Side-chain swaps in a nanobody against a Gallaecimonas STAS domain-containing protein

Target sequence: MSLDIRWQSPELQLAGTLDRNTVPGLWQRRASFVGLKTLAVNGLDKVDTAGLAVLLDLCERYPEVRVTGASERLKKLAELGDLEDILPIEHS

Starting nanobody: QVQLQESGGGLVQAGGSLRLSCAASGNTDGHLKEGWYRQAPGKEREFVASINFIGYTKYADSVKGRFTISRDNAKNTVYLQMNSLKPEDTAVYYCAVLAVPPDTEGGARTYWGQGTQVTVSS

The site is a largely helical patch of the target, where Leu52, Ala53, Leu56, Leu77, Leu80, Leu83 and Ile86 offer nonpolar surface. Around them lie Thr49, Gly81, the basic Arg20, Lys46 and Arg73, and the acidic Asp45, Asp48, Asp82 and Asp85. Numbering runs sequentially along each chain, without an antibody scheme. Swapped residues always belong to the binder, and the residues they touch belong to the target. All structures and binding outcomes here are computed, not measured.

Step 1. Leucine 32 to isoleucine, in CDR1. The leucine grazes target Thr49, Leu52 and Leu77. Modeling suggests that the binder loses affinity, and the swap is dropped. Ile32 rests on Thr49, while binder Phe53 gains Leu52 and binder Ile54 loses Ile86. Branching nearer the backbone may fit less well here and disturb CDR2.

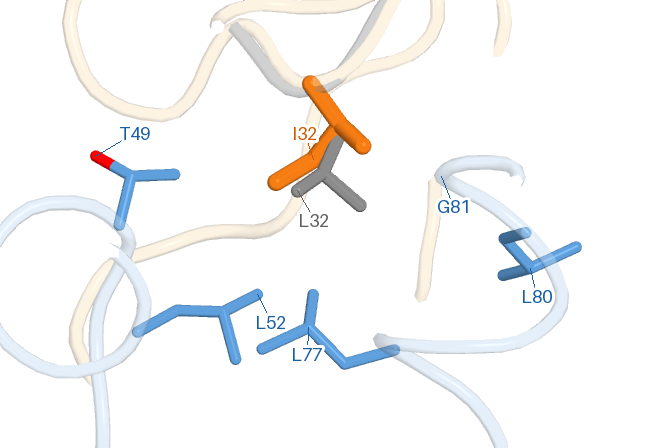
Leucine 32 to isoleucine near target Thr49, Leu52 and Leu77, with the old side chain gray, the new one orange and target residues blue. In every panel, a dashed line is a polar contact in that particular model; a bond that most other predictions lack is treated as absent in the text.

Step 2. Isoleucine 54 to aspartate, in CDR2. The isoleucine lies against target Leu56, Leu83 and Ile86. The predicted advantage goes to the best design so far, by a wide margin. The variant has no reliable docked position, probably because a carboxylate among these hydrocarbons gives up water and finds no partner.

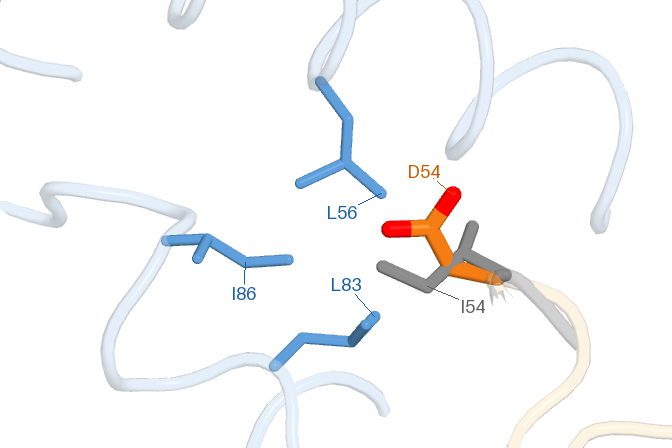
Isoleucine 54 to aspartate, overlaid on the earlier pose, with target Leu56, Leu83 and Ile86.

Step 3. Serine 50 to glycine in CDR2, with aspartate 103 to phenylalanine and glycine 106 to glutamine in CDR3. Ser50 brushes target Asp82, Gly106 brushes Arg73, and Asp103 has no lasting contact. Predicted binding is lower, so none is kept. Phe103 only skims Asp19 and Lys46, and Gly50 and Gln106 find no stable partner. Binder Phe53 gains Thr49 and Leu52, so the contacts do not explain the loss.

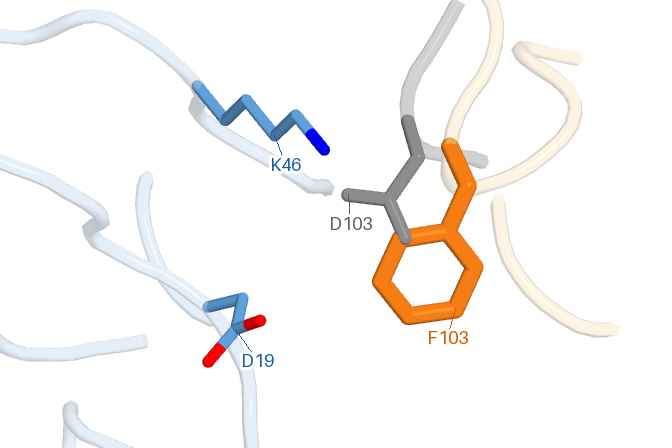
Aspartate 103 to phenylalanine, with target Asp19 and Lys46.

Step 4. Glycine 30 to asparagine, in CDR1. The glycine makes only slight contact with target Thr49. Predicted affinity rises, and this variant becomes the best design so far. Asn30 hydrogen-bonds to both the side chain and backbone of Thr49, and binder Thr104 gains contact with Lys46. The amide likely anchors the loop in a way glycine cannot.

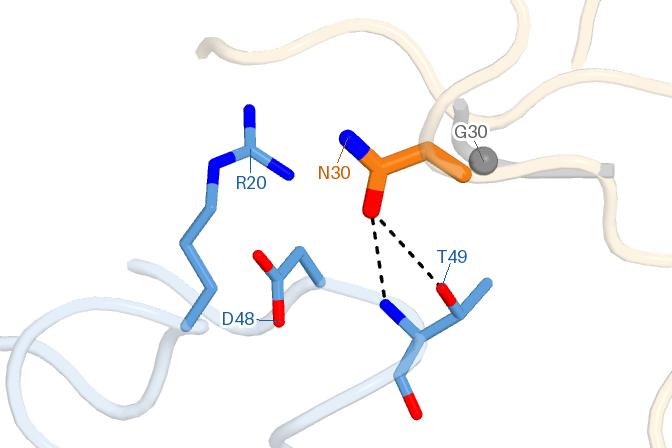
Glycine 30 to asparagine, with target Arg20, Asp48 and Thr49.

Step 5. Tyrosine 56 to arginine in CDR2, with valine 100 to isoleucine and threonine 104 to proline in CDR3. In this design Tyr56 rests on target Ile86, Val100 on Leu77, and Thr104 on Asp45 and Lys46. The variant is predicted to bind better, and all three swaps carry forward. Arg56 keeps Ile86 and adds a salt bridge to Asp85, Ile100 spans Leu77 and Asp48, and Pro104 lightly touches Asp45, Lys46 and Arg73. The charge pair and fuller packing may both help, but their shares are unknown.

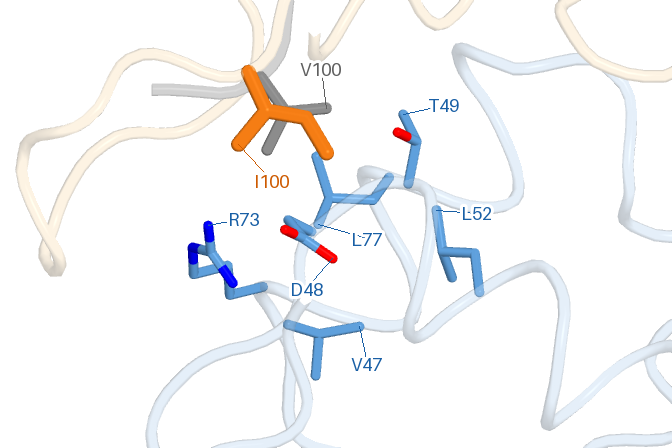
Valine 100 to isoleucine, with target Asp48, Leu52, Arg73 and Leu77.

Step 6. Aspartate 29 to serine, asparagine 52 to aspartate and leucine 98 to arginine, one in each CDR. Asp29 lies against target Arg20, Asn52 hydrogen-bonds to the Gly81 backbone, and Leu98 covers Leu80. Modeling suggests a large loss of affinity, and the set is discarded. The binder shifts, with Ser29 meeting Asp48 and neither Asp52 nor Arg98 holding a contact. Despite some new contacts, binder Asn30 and Lys33 lose hydrogen bonds to Thr49 and Leu80. Aspartate cannot donate a hydrogen bond as asparagine does, and arginine is a poor match for Leu80; either could contribute.

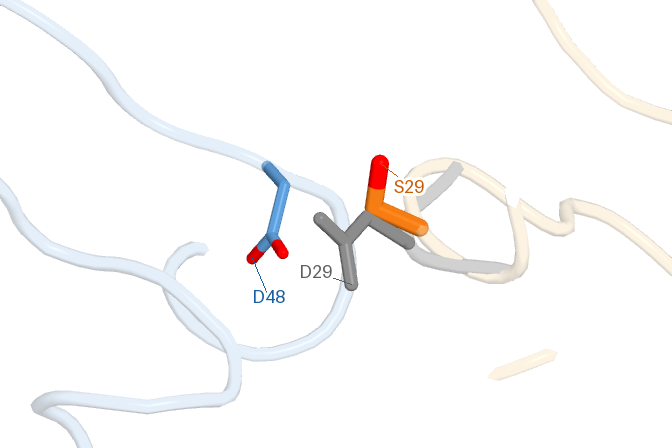
Aspartate 29 to serine near target Asp48, with the earlier binder overlaid on the variant's pose.

Step 7. Proline 102 to aspartate, in CDR3. The proline grazes target Lys46. The predicted comparison is about a tie, and proline stays. Asp102 also just grazes Lys46 and forms no salt bridge, which may be why the charge adds nothing.

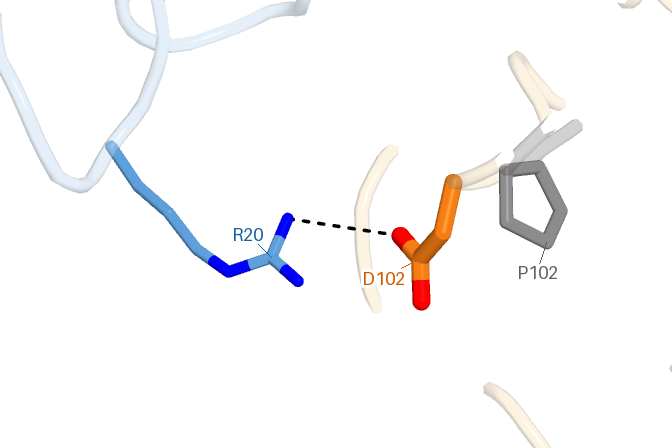
Proline 102 to aspartate, with target Arg20.

Step 8. Histidine 31 to isoleucine in CDR1, with glycine 106 to isoleucine and glycine 107 to proline in CDR3. His31 brushes target Thr49, the Gly106 backbone now hydrogen-bonds to Arg73, and Gly107 has no regular partner. Predicted binding holds roughly steady, and the set is not adopted. Ile31 still brushes Thr49, Ile106 only skims Arg73, and Pro107 meets Lys76. The new contact may offset the lost hydrogen bond.

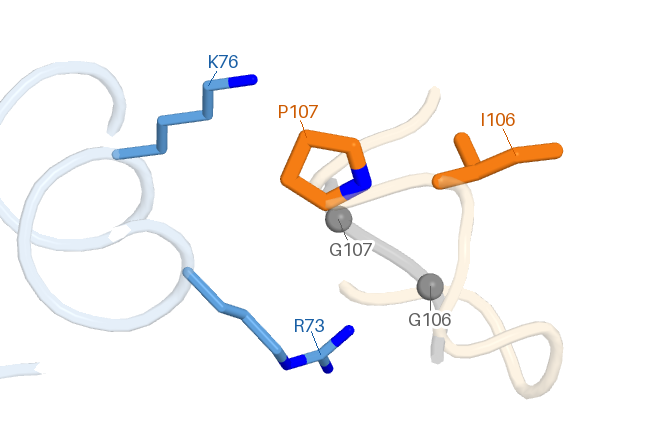
Glycine 107 to proline and glycine 106 to isoleucine, with target Arg73 and Lys76.

Step 9. Asparagine 52 to aspartate, arginine 56 to serine and leucine 98 to tryptophan. The old residues hold the target's Gly81 backbone, Asp85 and Ile86, and Leu80, respectively. Predicted affinity falls steeply, and all three are rejected. No dependable pose emerges. Two of the swaps add acid and remove positive charge beside an acidic target loop, a plausible cause, though the bulky tryptophan may also interfere.

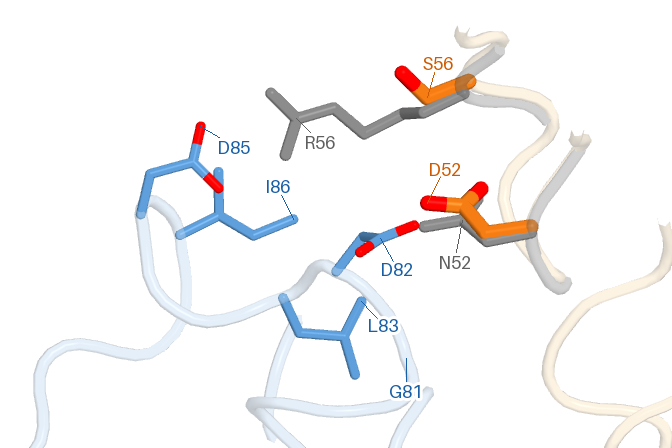
Arginine 56 to serine and asparagine 52 to aspartate, overlaid on the earlier pose, with target Gly81, Asp82, Asp85 and Ile86.

Step 10. Histidine 31 to phenylalanine, isoleucine 100 to aspartate and glycine 106 to serine. His31 grazes target Thr49, Ile100 sits on Asp48 and Leu77, and the Gly106 backbone bonds to Arg73. The variant is expected to bind worse and is set aside. Phe31 grazes Thr49, Ser106 loses hold of Arg73, and Asp100 forms a salt bridge with Arg73 while still touching Leu77. That bridge apparently cannot repay the lost contacts and the cost of a charge against leucine.

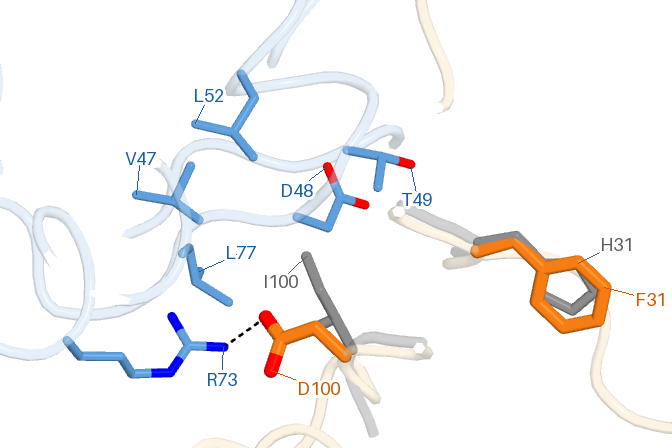
Isoleucine 100 to aspartate and histidine 31 to phenylalanine, with target Asp48, Thr49, Arg73 and Leu77.

Step 11. Lysine 58 to arginine, beside the CDR2 loop tip. The lysine lies against target Asp82 in a salt bridge. Modeling suggests that the binder retains about the same affinity, and lysine stays. Arg58 makes the same contacts, so either positive group seems to serve.

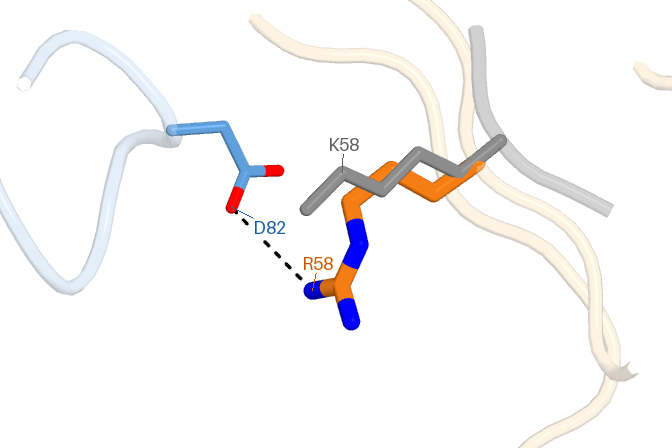
Lysine 58 to arginine, with target Asp82.

Step 12. Asparagine 30 to tryptophan. Here the asparagine hydrogen-bonds to target Arg20 and Thr49 and touches Asp48. The predicted advantage lies with the best design so far. Trp30 leans on Arg20 and bonds to Thr49 only through its own backbone, while binder Phe53 gains Leu56. Bulk seems a poor substitute for the amide's hydrogen bonds.

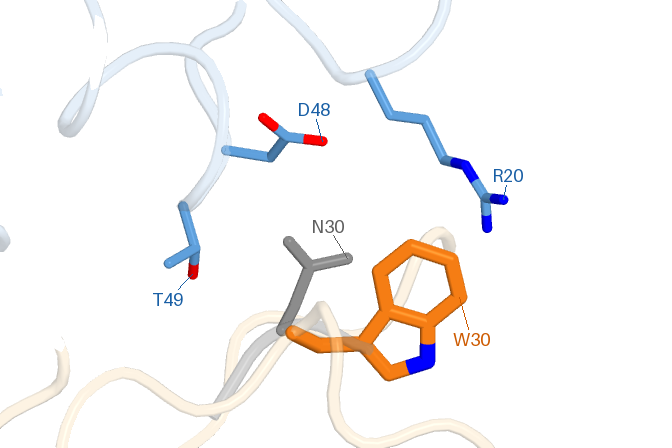
Asparagine 30 to tryptophan, with target Arg20, Asp48 and Thr49.

Step 13. Histidine 31 to threonine, phenylalanine 53 to aspartate and isoleucine 100 to valine. His31 skims target Thr49, Phe53 nestles among Thr49, Leu52, Ala53 and Leu83, and Ile100 touches Asp48 and Leu77. Predicted binding is far lower, and the set is dropped. The model cannot place the variant with confidence. A charge in the ring's nonpolar seat is the likeliest cause, echoing step 2, though it is not tested alone.

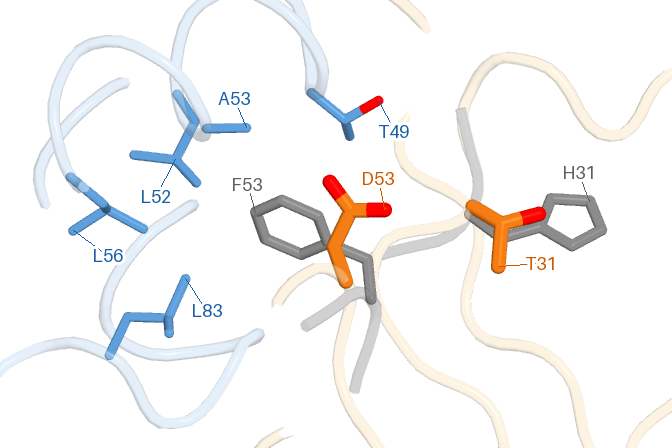
Phenylalanine 53 to aspartate and histidine 31 to threonine, with target Thr49, Leu52, Ala53 and Leu83.

Step 14. Glycine 106 to isoleucine, glycine 107 to proline and alanine 108 to proline, all in CDR3. The Gly106 backbone bonds to target Arg73, Gly107 has no lasting contact, and Ala108 grazes Leu77 and Leu80. Predicted affinity rises, and all three carry forward. Ile106 keeps the backbone bond, Pro107 brushes Arg73, and Pro108 settles against both leucines. The first two swaps brought no gain in step 8, which points to Pro108, perhaps through packing and a stiffer loop, although that step also changed position 31.

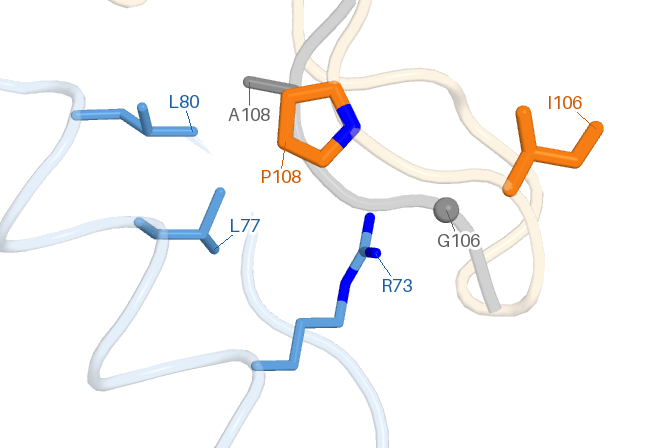
Alanine 108 to proline and glycine 106 to isoleucine, with target Arg73, Leu77 and Leu80.

Step 15. Leucine 32 to serine. The leucine now lies against target Leu77, Leu80 and Gly81. The variant is predicted to bind much worse, so leucine stays. Ser32 only grazes Thr49, and binder Asn30 loses Asp48 and its hydrogen bonds to Thr49, although CDR3 picks up contacts. Together with step 1, this suggests that leucine's size and shape fill the space and position CDR1.

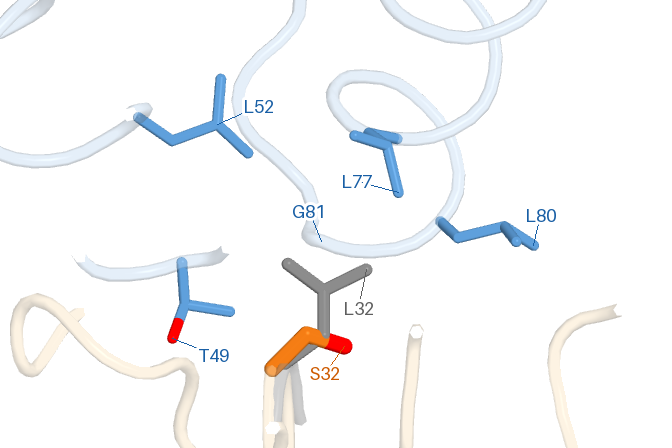
Leucine 32 to serine, with target Thr49, Leu77, Leu80 and Gly81.

Step 16. Leucine 98 to valine, isoleucine 100 to valine and proline 102 to isoleucine. Leu98 covers target Leu80, Ile100 spans Asp48 and Leu77, and the Pro102 backbone now bonds to Lys46. Modeling suggests a loss of affinity, and none is kept. The valines retain Leu80 and Leu77, but the Asp48 contact and the Lys46 bond disappear, while the backbone of binder Pro101 gains a bond to Arg73. Shorter side chains and a looser loop may share the cost.

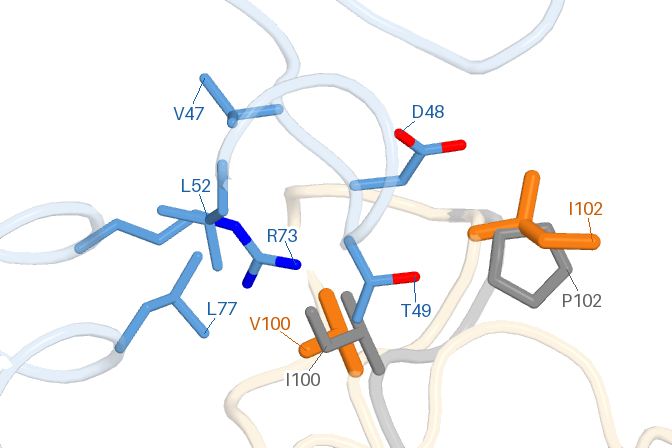
Isoleucine 100 to valine and proline 102 to isoleucine, with target Asp48, Arg73 and Leu77.

Step 17. Aspartate 29 to tyrosine, lysine 58 to proline and proline 107 to isoleucine. Asp29 and Lys58 form salt bridges with target Arg20 and Asp82, and Pro107 brushes Arg73. The prediction favors the best design so far. The Tyr29 backbone bonds to Thr49, Pro58 scarcely reaches Asp82, and Ile107 brushes Arg73. Binder Asn30 also loses Asp48, and binder Pro102 its bond to Lys46. Losing both salt bridges probably contributes.

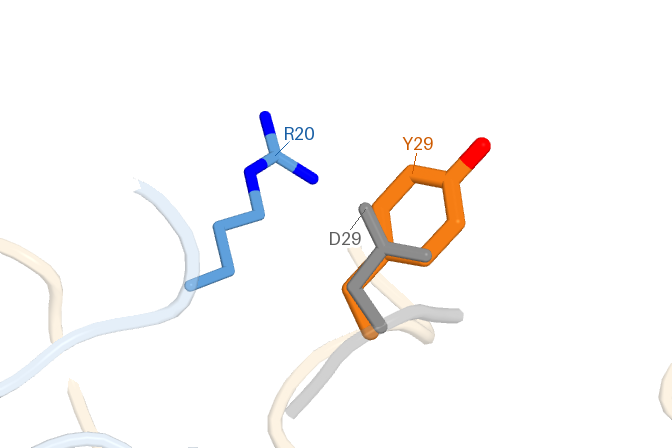
Aspartate 29 to tyrosine, with target Arg20.

Step 18. Histidine 31 to isoleucine. The histidine just grazes target Thr49. Predicted binding is about steady, and histidine stays. Ile31 makes the same faint contact, suggesting that this side chain contributes little and strengthening the case for Pro108 in step 14.

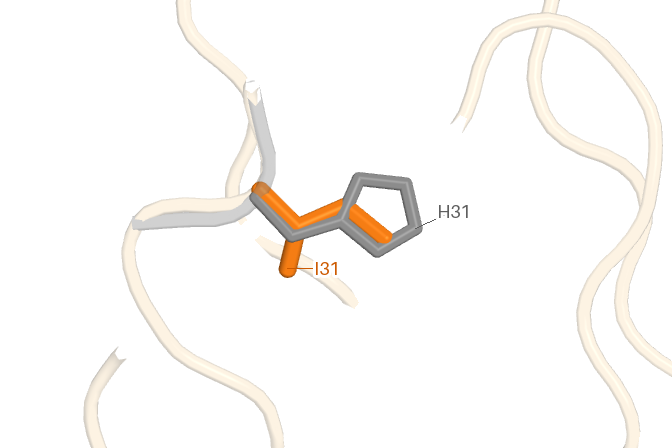
Histidine 31 to isoleucine, with no target residue close enough to be drawn.

The best design overall comes from step 14 and carries Asn30, Arg56, Ile100, Pro104, Ile106, Pro107 and Pro108. It is predicted to bind far better than the starting nanobody, with a confidently modeled interface.

Final nanobody: QVQLQESGGGLVQAGGSLRLSCAASGNTDNHLKEGWYRQAPGKEREFVASINFIGRTKYADSVKGRFTISRDNAKNTVYLQMNSLKPEDTAVYYCAVLAIPPDPEIPPRTYWGQGTQVTVSS

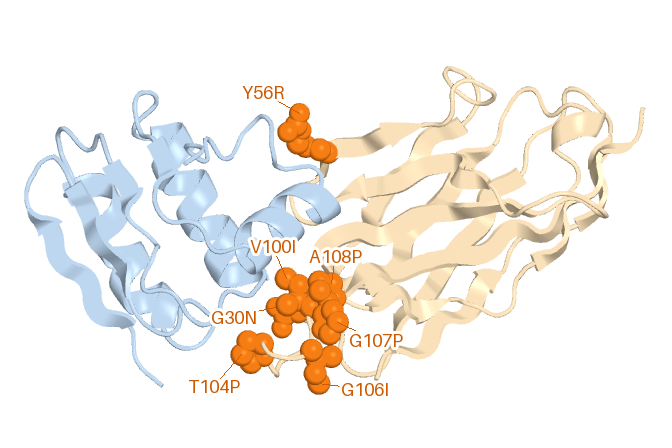
The whole final complex, with the target pale blue, the binder pale orange and side chains that differ from the start as orange spheres.

The predictions favor a binder that covers this target's nonpolar center with well-fitted nonpolar side chains. Binder Phe53 and Ile54 take target Leu52, Ala53, Leu56 and Leu83, while binder Leu32, Leu98, Ile100 and Pro108 gather over target Leu77 and Leu80.

Around that center, the favored design matches polar partners. Binder Asn30 hydrogen-bonds to target Thr49, binder Asn52 and Lys33 to the target backbone at Gly81 and Leu80, and the CDR3 backbone to target Lys46 and Arg73. Binder Asp29 pairs with target Arg20, and binder Lys33, Lys58 and Arg56 face the acidic Asp82 and Asp85. Position 58 tolerates arginine, and position 31 tolerates isoleucine.

The predictions argue most directly against aspartate at binder position 54, a smaller or differently branched residue at 32, and tryptophan at 30. With less certainty, because the swaps come in groups, they also disfavor acids at 52, 53 or 100, departures from leucine at 98, and the loss of salt bridges around the edge.